The target is the antitoxin SocA-like Panacea domain-containing protein from Acinetobacter.

Target sequence: MPINALDVANYLLWAEDRLEGSEGITPLKLQKLVYYCQGFHLAMFDQLLFPEKIEAWLHGPVVPELYHHFKESKDSIVPTPSHLEINGLTEPQIELLDDVLETYGQFSAWRLRNMTHEEAPWKNAYKQGCNNEISIDDMKAYFQTQLES

Starting minibinder: RKRIKKSEETERERFELKIEKEGRKYIKENGIPPSEEEMDEFFEKVFENGEELSEEEAIEKMKKYLKQ

Predicted complex (target, then binder):
């Protein structure tokens, strides 16, 4: 089965829960981390990690399918899966997801949102009142600049 | 393998994270329905003029906002 955005989200929730000092991930923060995973995957591997589109919303990049999945929840923290059954992630993909979590998981949801507002992919796509798709080419180009030389 | 560039967490970023954590704690302790979007709007409103607030001032503003 191909990996989808929810599979990535579930991995991040599971991995974060296993970190020392884990406090959980809010829905907005989860959206940003999933976005960073796709961006870095494009930069590192020139391939999509998941097929779902990412849109430029007022509060930053959003995967609409994930938004609707978690929208019914009233919790500020997304529930952690009790076990992980993601069989489609390769070892290099897991390393990337762990690196994204380590690098960006230290920031508040609000800080991550503000960071995305200053980055080309969201800036180029965002228009008030629209839910424009964030460009795959823009993500690849931007996140390539965020890799070590 | 290429690695993601690391940046040092700034004093401002640590402050923001602490206020976020205090807000989540306050919501939980007071039975307030959680809303990440409301927390995001809170940060925009509290900091919209670029004023530098103490931790205590920011927490008090957050609590007033959440009581509305």
């Amino acid at each position: 089965m191909p990996i989808n955005a929810l599979d990535v989200a579930n991995y991040l929730l599971w991995a974060e829960d296993r970190l020392e000092g884990s406090e959980g991930i809010t829905p907005l923060k989860l959206q940003k981390l999933v976005y960073y995973c796709q961006g870095f995957h494009l930069a590192m591997f020139d391939q999509l990690l998941f097929p779902e589109k990412i849109e430029a919303w007022l509060h930053g990049p959003v995967v609409p399918e994930l938004y609707h999945h978690f929208k019914e929840s009233k919790d500020s923290i997304v529930p952690t899966p009790s076990h992980l059954e993601i069989n489609g992630l390769t070892e290099p993909q897991i390393e990337l997801l762990d690196d994204v979590l380590e690098t960006y998981g230290q920031f508040s949801a609000w800080r991550l949102r503000n960071m995305t507002h200053e980055e080309a992919p969201w800036k180029n796509a965002y228009k008030q009142g629209c839910n424009n798709e964030i460009s795959i080419d823009d993500m690849k180009a931007y996140f390539q600049t965020q890799l070590e030389s | 393998r290429k690695r993601i560039k690391k940046s040092e967490e700034t004093e401002r970023e640590r402050f923001e994270l602490k206020i976020e954590k205090e807000g989540r704690k306050y919501i939980k302790e007071n039975g307030i329905p959680p809303s990440e979007e409301e927390m995001d709007e809170f940060f925009e409103k509290v900091f919209e003029n670029g004023e530098e607030l103490s931790e205590e001032e920011a927490i008090e503003k957050m609590k007033k906002y959440l009581k509305q």

All structures and outcomes here are computed predictions, and none has been measured.

Round 1 makes F43V in the binder's second helix, where the phenylalanine rests against target W110. Predicted affinity falls, and the starting design remains the current lead. The variant cannot be placed reliably on the target, but valine is probably too short to replace the contact between aromatic rings.

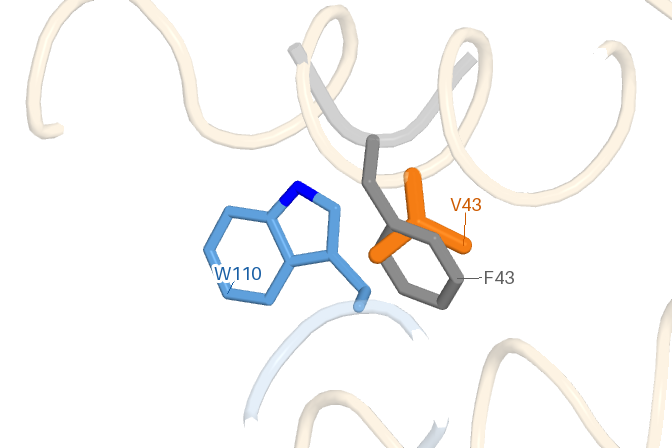
F43V overlaid on the earlier pose, with the old side chain in gray, the new one in orange and target W110 in blue. The close-ups each come from a single predicted structure, whose polar contacts are dashed; the text counts only contacts that most of the models share.

Round 2 tries E9I at a loop glutamate that only grazes target Q106. The mutation is predicted to improve binding and enters the current lead. I9 lies against target Q106 and F107, whose ring likely suits a hydrocarbon neighbor better than a charged one.

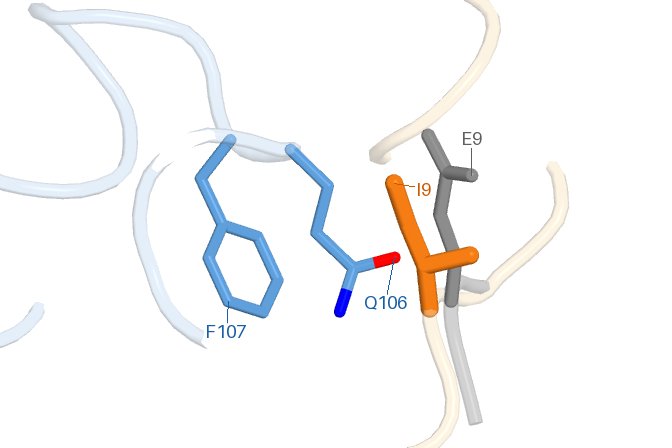
E9I beside target Q106 and F107.

Round 3 combines R3A+E20D+R24A. R3 pairs its backbone with that of target E148, E20 contacts target S108 and hydrogen-bonds to the A109 backbone, and R24 forms a salt bridge with target E23 while touching T26 and I77. Predicted affinity is about the same, so none is kept. A3 retains the backbone bond, D20 keeps only S108, and A24 scarcely reaches the target, suggesting that neither arginine is essential.

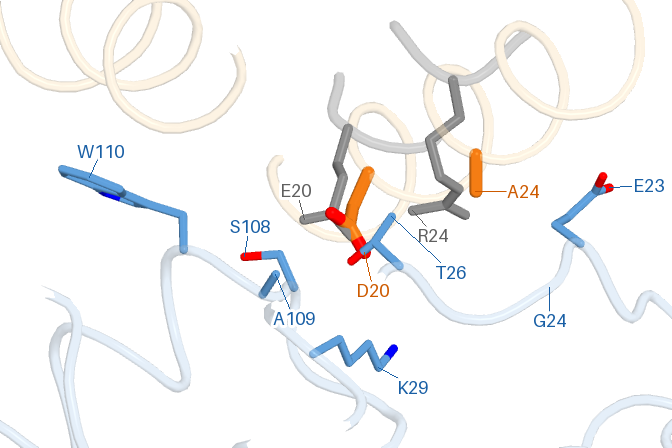
E20D and R24A with target E23, T26, S108 and A109.

Round 4 puts I4S at a loop residue nestled among target F40, D99, V100 and T103. The modelled interaction gets weaker. Serine still touches F40 and makes hydrogen bonds with D99 and T103, but these apparently do not repay the lost nonpolar packing.

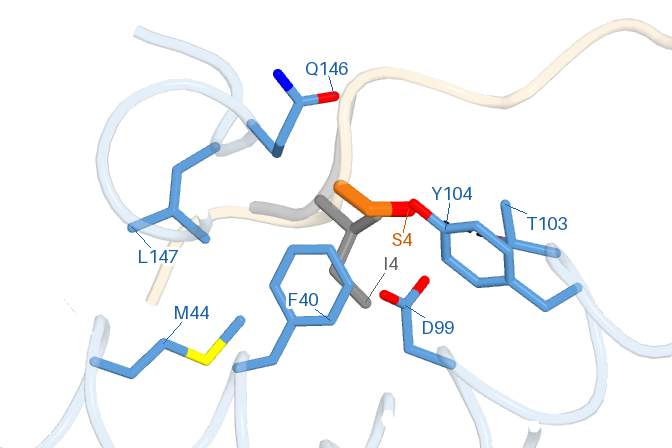
I4S among target F40, D99 and T103.

Round 5 tests I9G+L17Y+E44V. I9 covers target Q106 and F107, L17 sits loosely near target S108, and E44 forms a salt bridge with target R113. The variant ranks far lower, with no dependable bound structure. Lost packing, a floppier loop, a bulky tyrosine or the missing charge pair could each contribute.

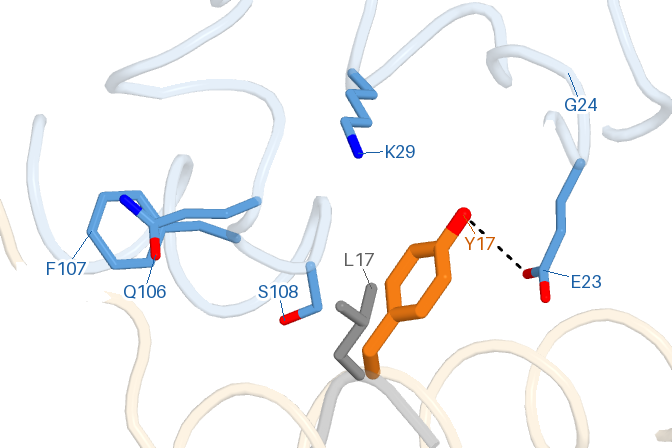
L17Y near target K29, Q106, F107 and S108.

In round 6, E16Q neutralizes a first-helix glutamate that leans on target W110 and pairs with R111. Predicted affinity is lower. Q16 only brushes W110, and binder D40 loses its bonds to target H59 and R113. The cost may come from several contacts loosening together around this positively charged patch.

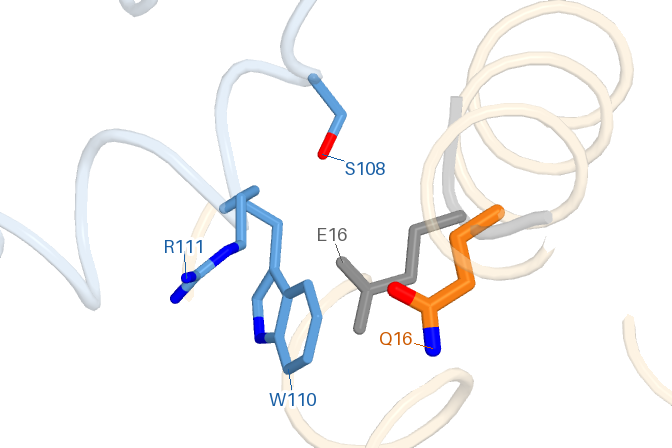
E16Q with target S108, W110 and R111.

Round 7 reverses a charge with E20R, where the glutamate meets target S108 and bonds to the A109 backbone. This is predicted to impair binding. R20 keeps only S108, and binder E13 and E16 lose packing against target F107, W110 and R111. A positive charge probably fits poorly at the start of this target helix, where exposed backbone amides favor an acid.

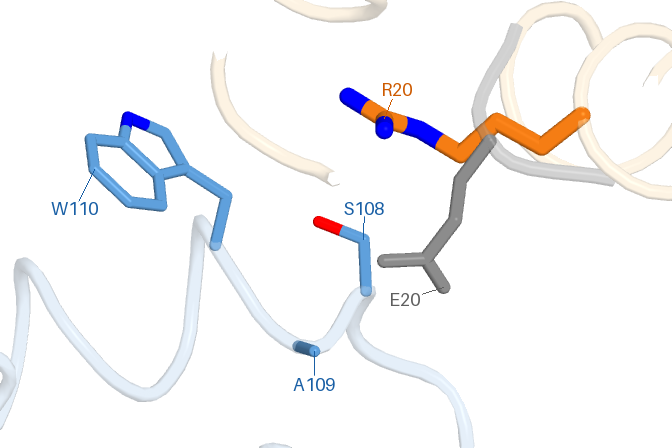
E20R facing target S108, A109 and W110.

Round 8 tries I4P at the isoleucine contacting target F40, D99, V100 and T103. The ranking hardly moves, and I4 stays. Proline still lies against F40 and D99, so its nonpolar ring may supply what serine could not.

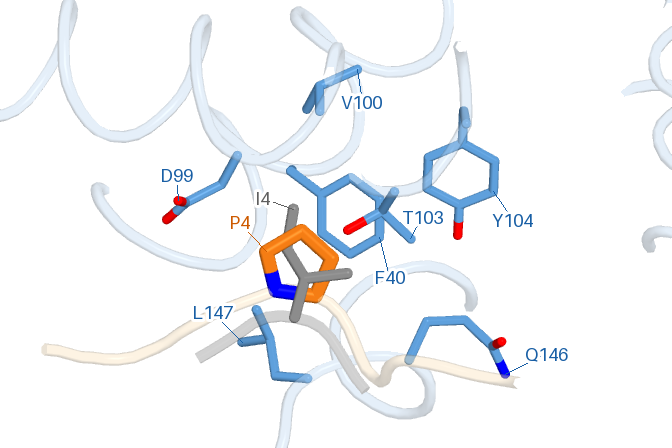
I4P with target F40, D99, V100 and T103.

Round 9 makes P33T in the loop between the binder's helices, which just skims target K74. Predicted affinity is essentially unchanged, and the current lead stands. Threonine finds no lasting contact, consistent with a peripheral position.

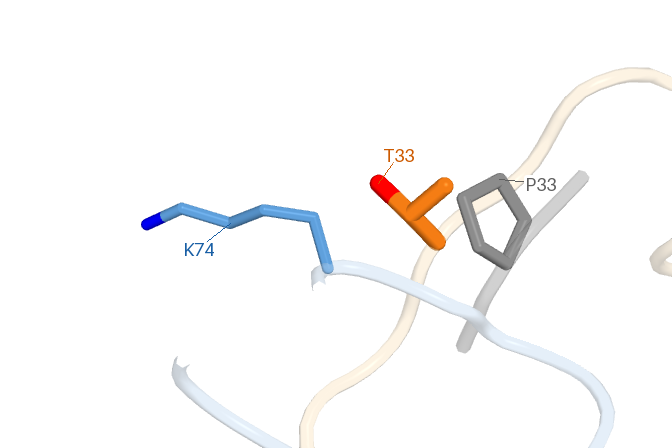
P33T near target K74.

Round 10 applies R24K to the arginine that pairs with target E23 and touches T26 and I77. The variant ranks about level and is set aside. Lysine preserves the packing and trades the salt bridge for a hydrogen bond to the target G24 backbone, seemingly an even exchange.

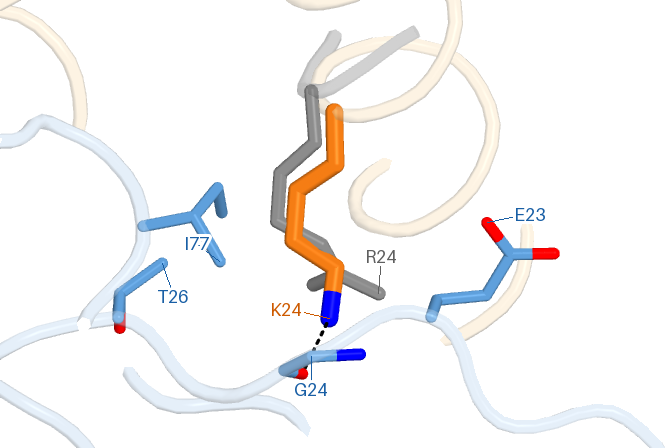
R24K with target E23, G24, T26 and I77.

Round 11 tests L17H, where leucine makes glancing contact with target K29, Q106, F107 and S108. The modelled interaction is about as strong as before, so L17 remains. Histidine packs more closely and bonds to target E23 and the Q106 backbone, while binder F47 loses target W110. These changes may offset one another.

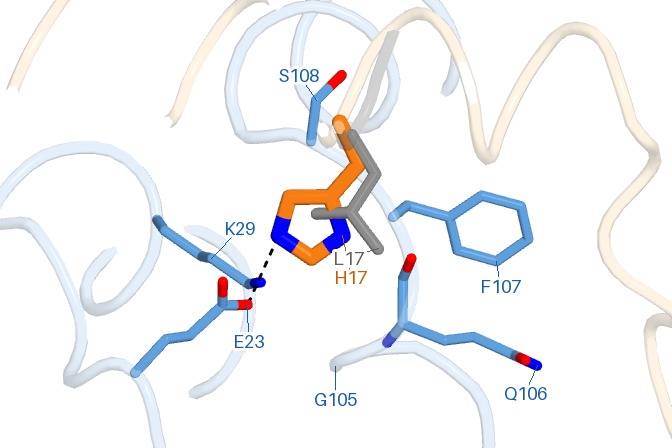
L17H among target E23, Q106, F107 and S108.

Round 12 introduces D40L in the second helix, replacing an aspartate that hydrogen-bonds to target H59 and forms a salt bridge with R113. Predicted affinity rises sharply, making this the current lead. L40 settles against target L28, H59 and W110, and binder E37 picks up a hydrogen bond to H59. A site lined by a leucine and two rings probably gains more from nonpolar burial than from a charge that must shed water.

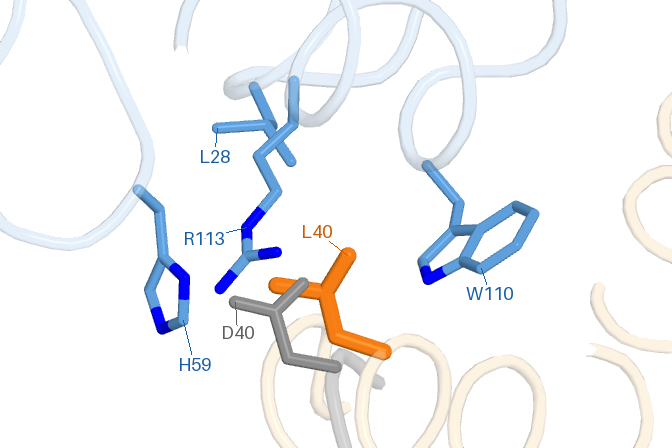
D40L with target L28, H59, W110 and R113.

Round 13 combines R3L+I9T+L40E. R3 holds the backbone of target E148, I9 touches target Q106 and F107, and L40 sits among target L28, H59 and W110. Predicted affinity is far lower. The binder's N-terminal segment slips by one residue, with L3 taking the place of I4 on target F40 and D99. T9 keeps its partners, while E40 bonds to H59 but loses W110. Both the slip and the restored charge are plausible causes, though no mutation is isolated.

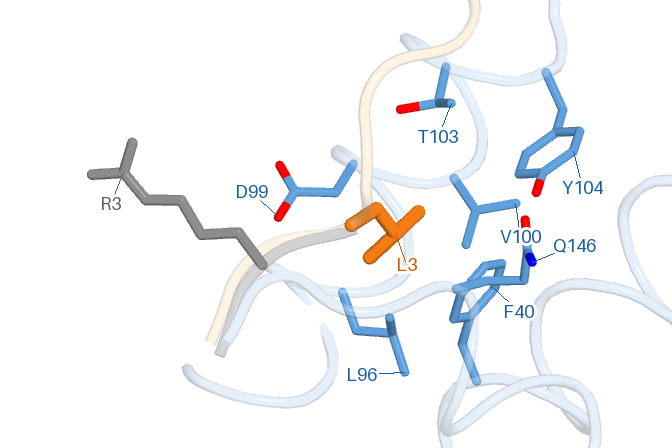
R3L with target F40, D99 and V100.

Round 14 makes I9N at the contact with target Q106 and F107. The design ranks lower. Asparagine touches both and even adds hydrogen bonds with Q106, which suggests that nonpolar character matters more here than extra polar bonds.

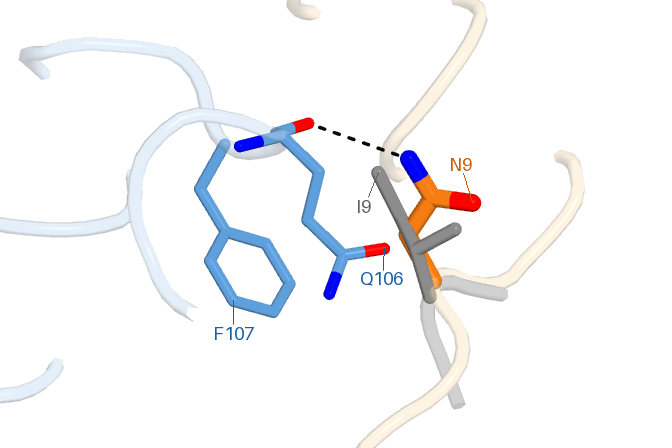
I9N beside target Q106 and F107.

In round 15, E36M replaces a second-helix glutamate that hydrogen-bonds to target T26 and the L28 backbone. The modelled interaction weakens. Methionine still touches L28 but makes neither bond, and new contacts from binder M39 and E48 apparently fail to compensate.

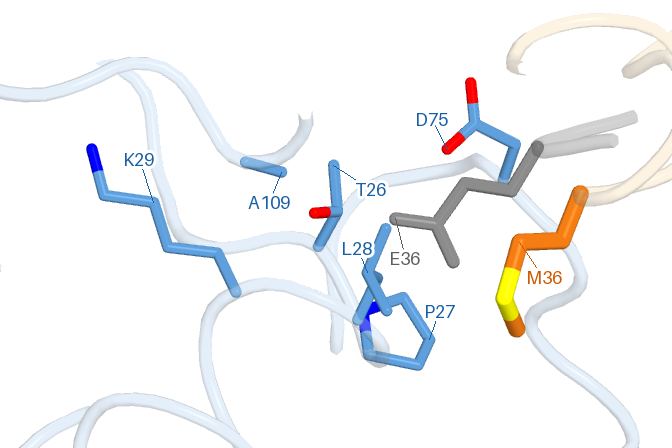
E36M with target T26, P27 and L28.

Round 16 tries E20I at the glutamate lying on target S108 and bonded to the A109 backbone. Predicted affinity falls. Isoleucine hardly reaches the target, and binder R24 loses its salt bridge with target E23. Since aspartate was tolerated in a combination and arginine was unfavorable, this position seems to prefer an acid.

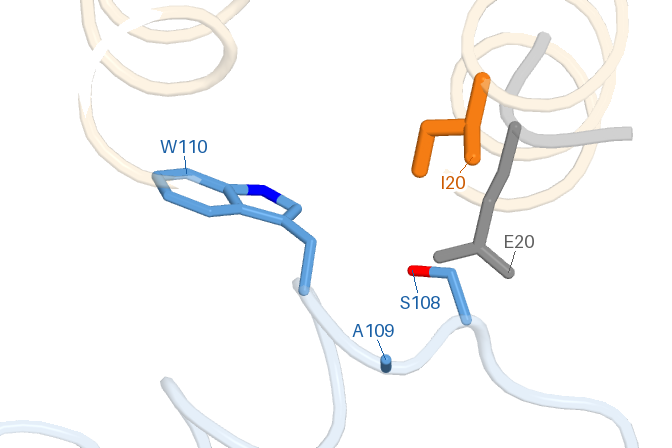
E20I facing target S108, A109 and W110.

Round 17 tests R3Y+E13D+L17A. R3 bonds to the backbone of target E148, E13 touches target F107 and pairs with R111, and L17 rests on target S108. Predicted binding holds about steady, and the current lead is unchanged. All three replacements keep those contacts, which probably explains the tolerance, although binder E16 loses its salt bridge with R111.

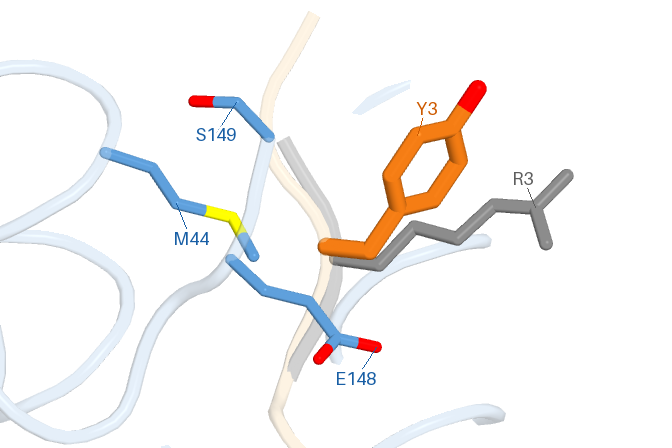
R3Y near target M44, E148 and S149.

Round 18 brings S7L+R24H+E44D. S7 lightly touches target Q106 and F107, R24 pairs with target E23 and contacts S76, and E44 now only grazes target W110 and R113. The set is predicted to improve binding and is kept. L7 lies across target T103, Y104 and F107, with its backbone bonded to Q106. H24 touches target T26 and hydrogen-bonds to S76, while D44 bonds to W110 and forms a salt bridge with R113. Added nonpolar burial and better placed polar groups may both help, but their shares cannot be separated.

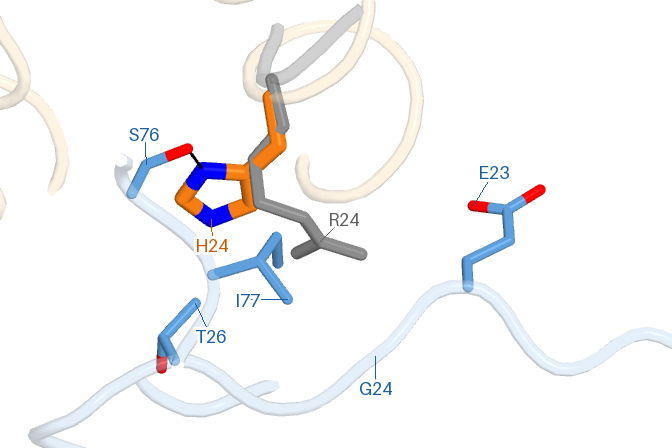
R24H with target E23, T26 and S76.

The best design overall comes from round 18. It carries S7L+E9I+R24H+D40L+E44D and ranks far higher than the start, with a confidently predicted interface.

Final minibinder: RKRIKKLEITERERFELKIEKEGHKYIKENGIPPSEEEMLEFFDKVFENGEELSEEEAIEKMKKYLKQ

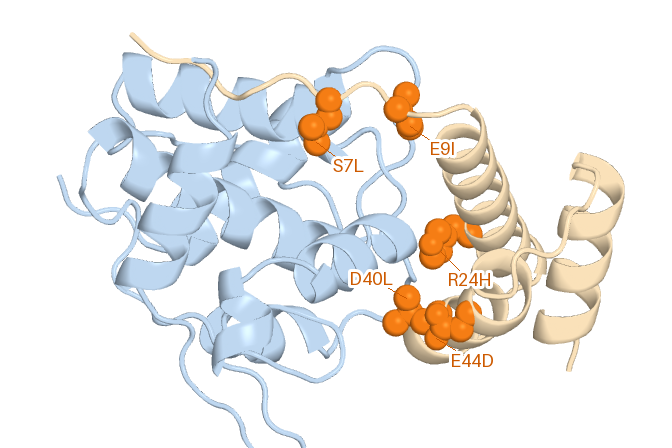
The final complex, with the target in pale blue, the binder in pale orange and side chains that differ from the start as orange spheres.

Against this target, the predictions favor nonpolar side chains at three sites. The clearest is around target L28, H59 and W110, with leucine at binder position 40 and a large aromatic at 43 covering W110. Target Q106 and F107 favor isoleucine at binder position 9, perhaps helped by leucine at 7, which was tested only in combination. The patch around target F40 and V100 takes isoleucine or proline at binder position 4, flanked by backbone hydrogen bonds to target Q146 and E148.

Acids are favored at binder positions 20 and 36, facing the backbones of target A109 and L28, and at 16, beside target W110 and R111. Binder H24 and D44 are reasonable to retain, though their individual value is unknown. Binder positions 3, 17, 24 and 33 tolerate substitutions, with the caution that leucine at 3 may compete for the site of I4. The predictions argue against shrinking binder F43, placing polar residues at 4 or 9, returning an acid to 40, or removing the acids at 16, 20 and 36.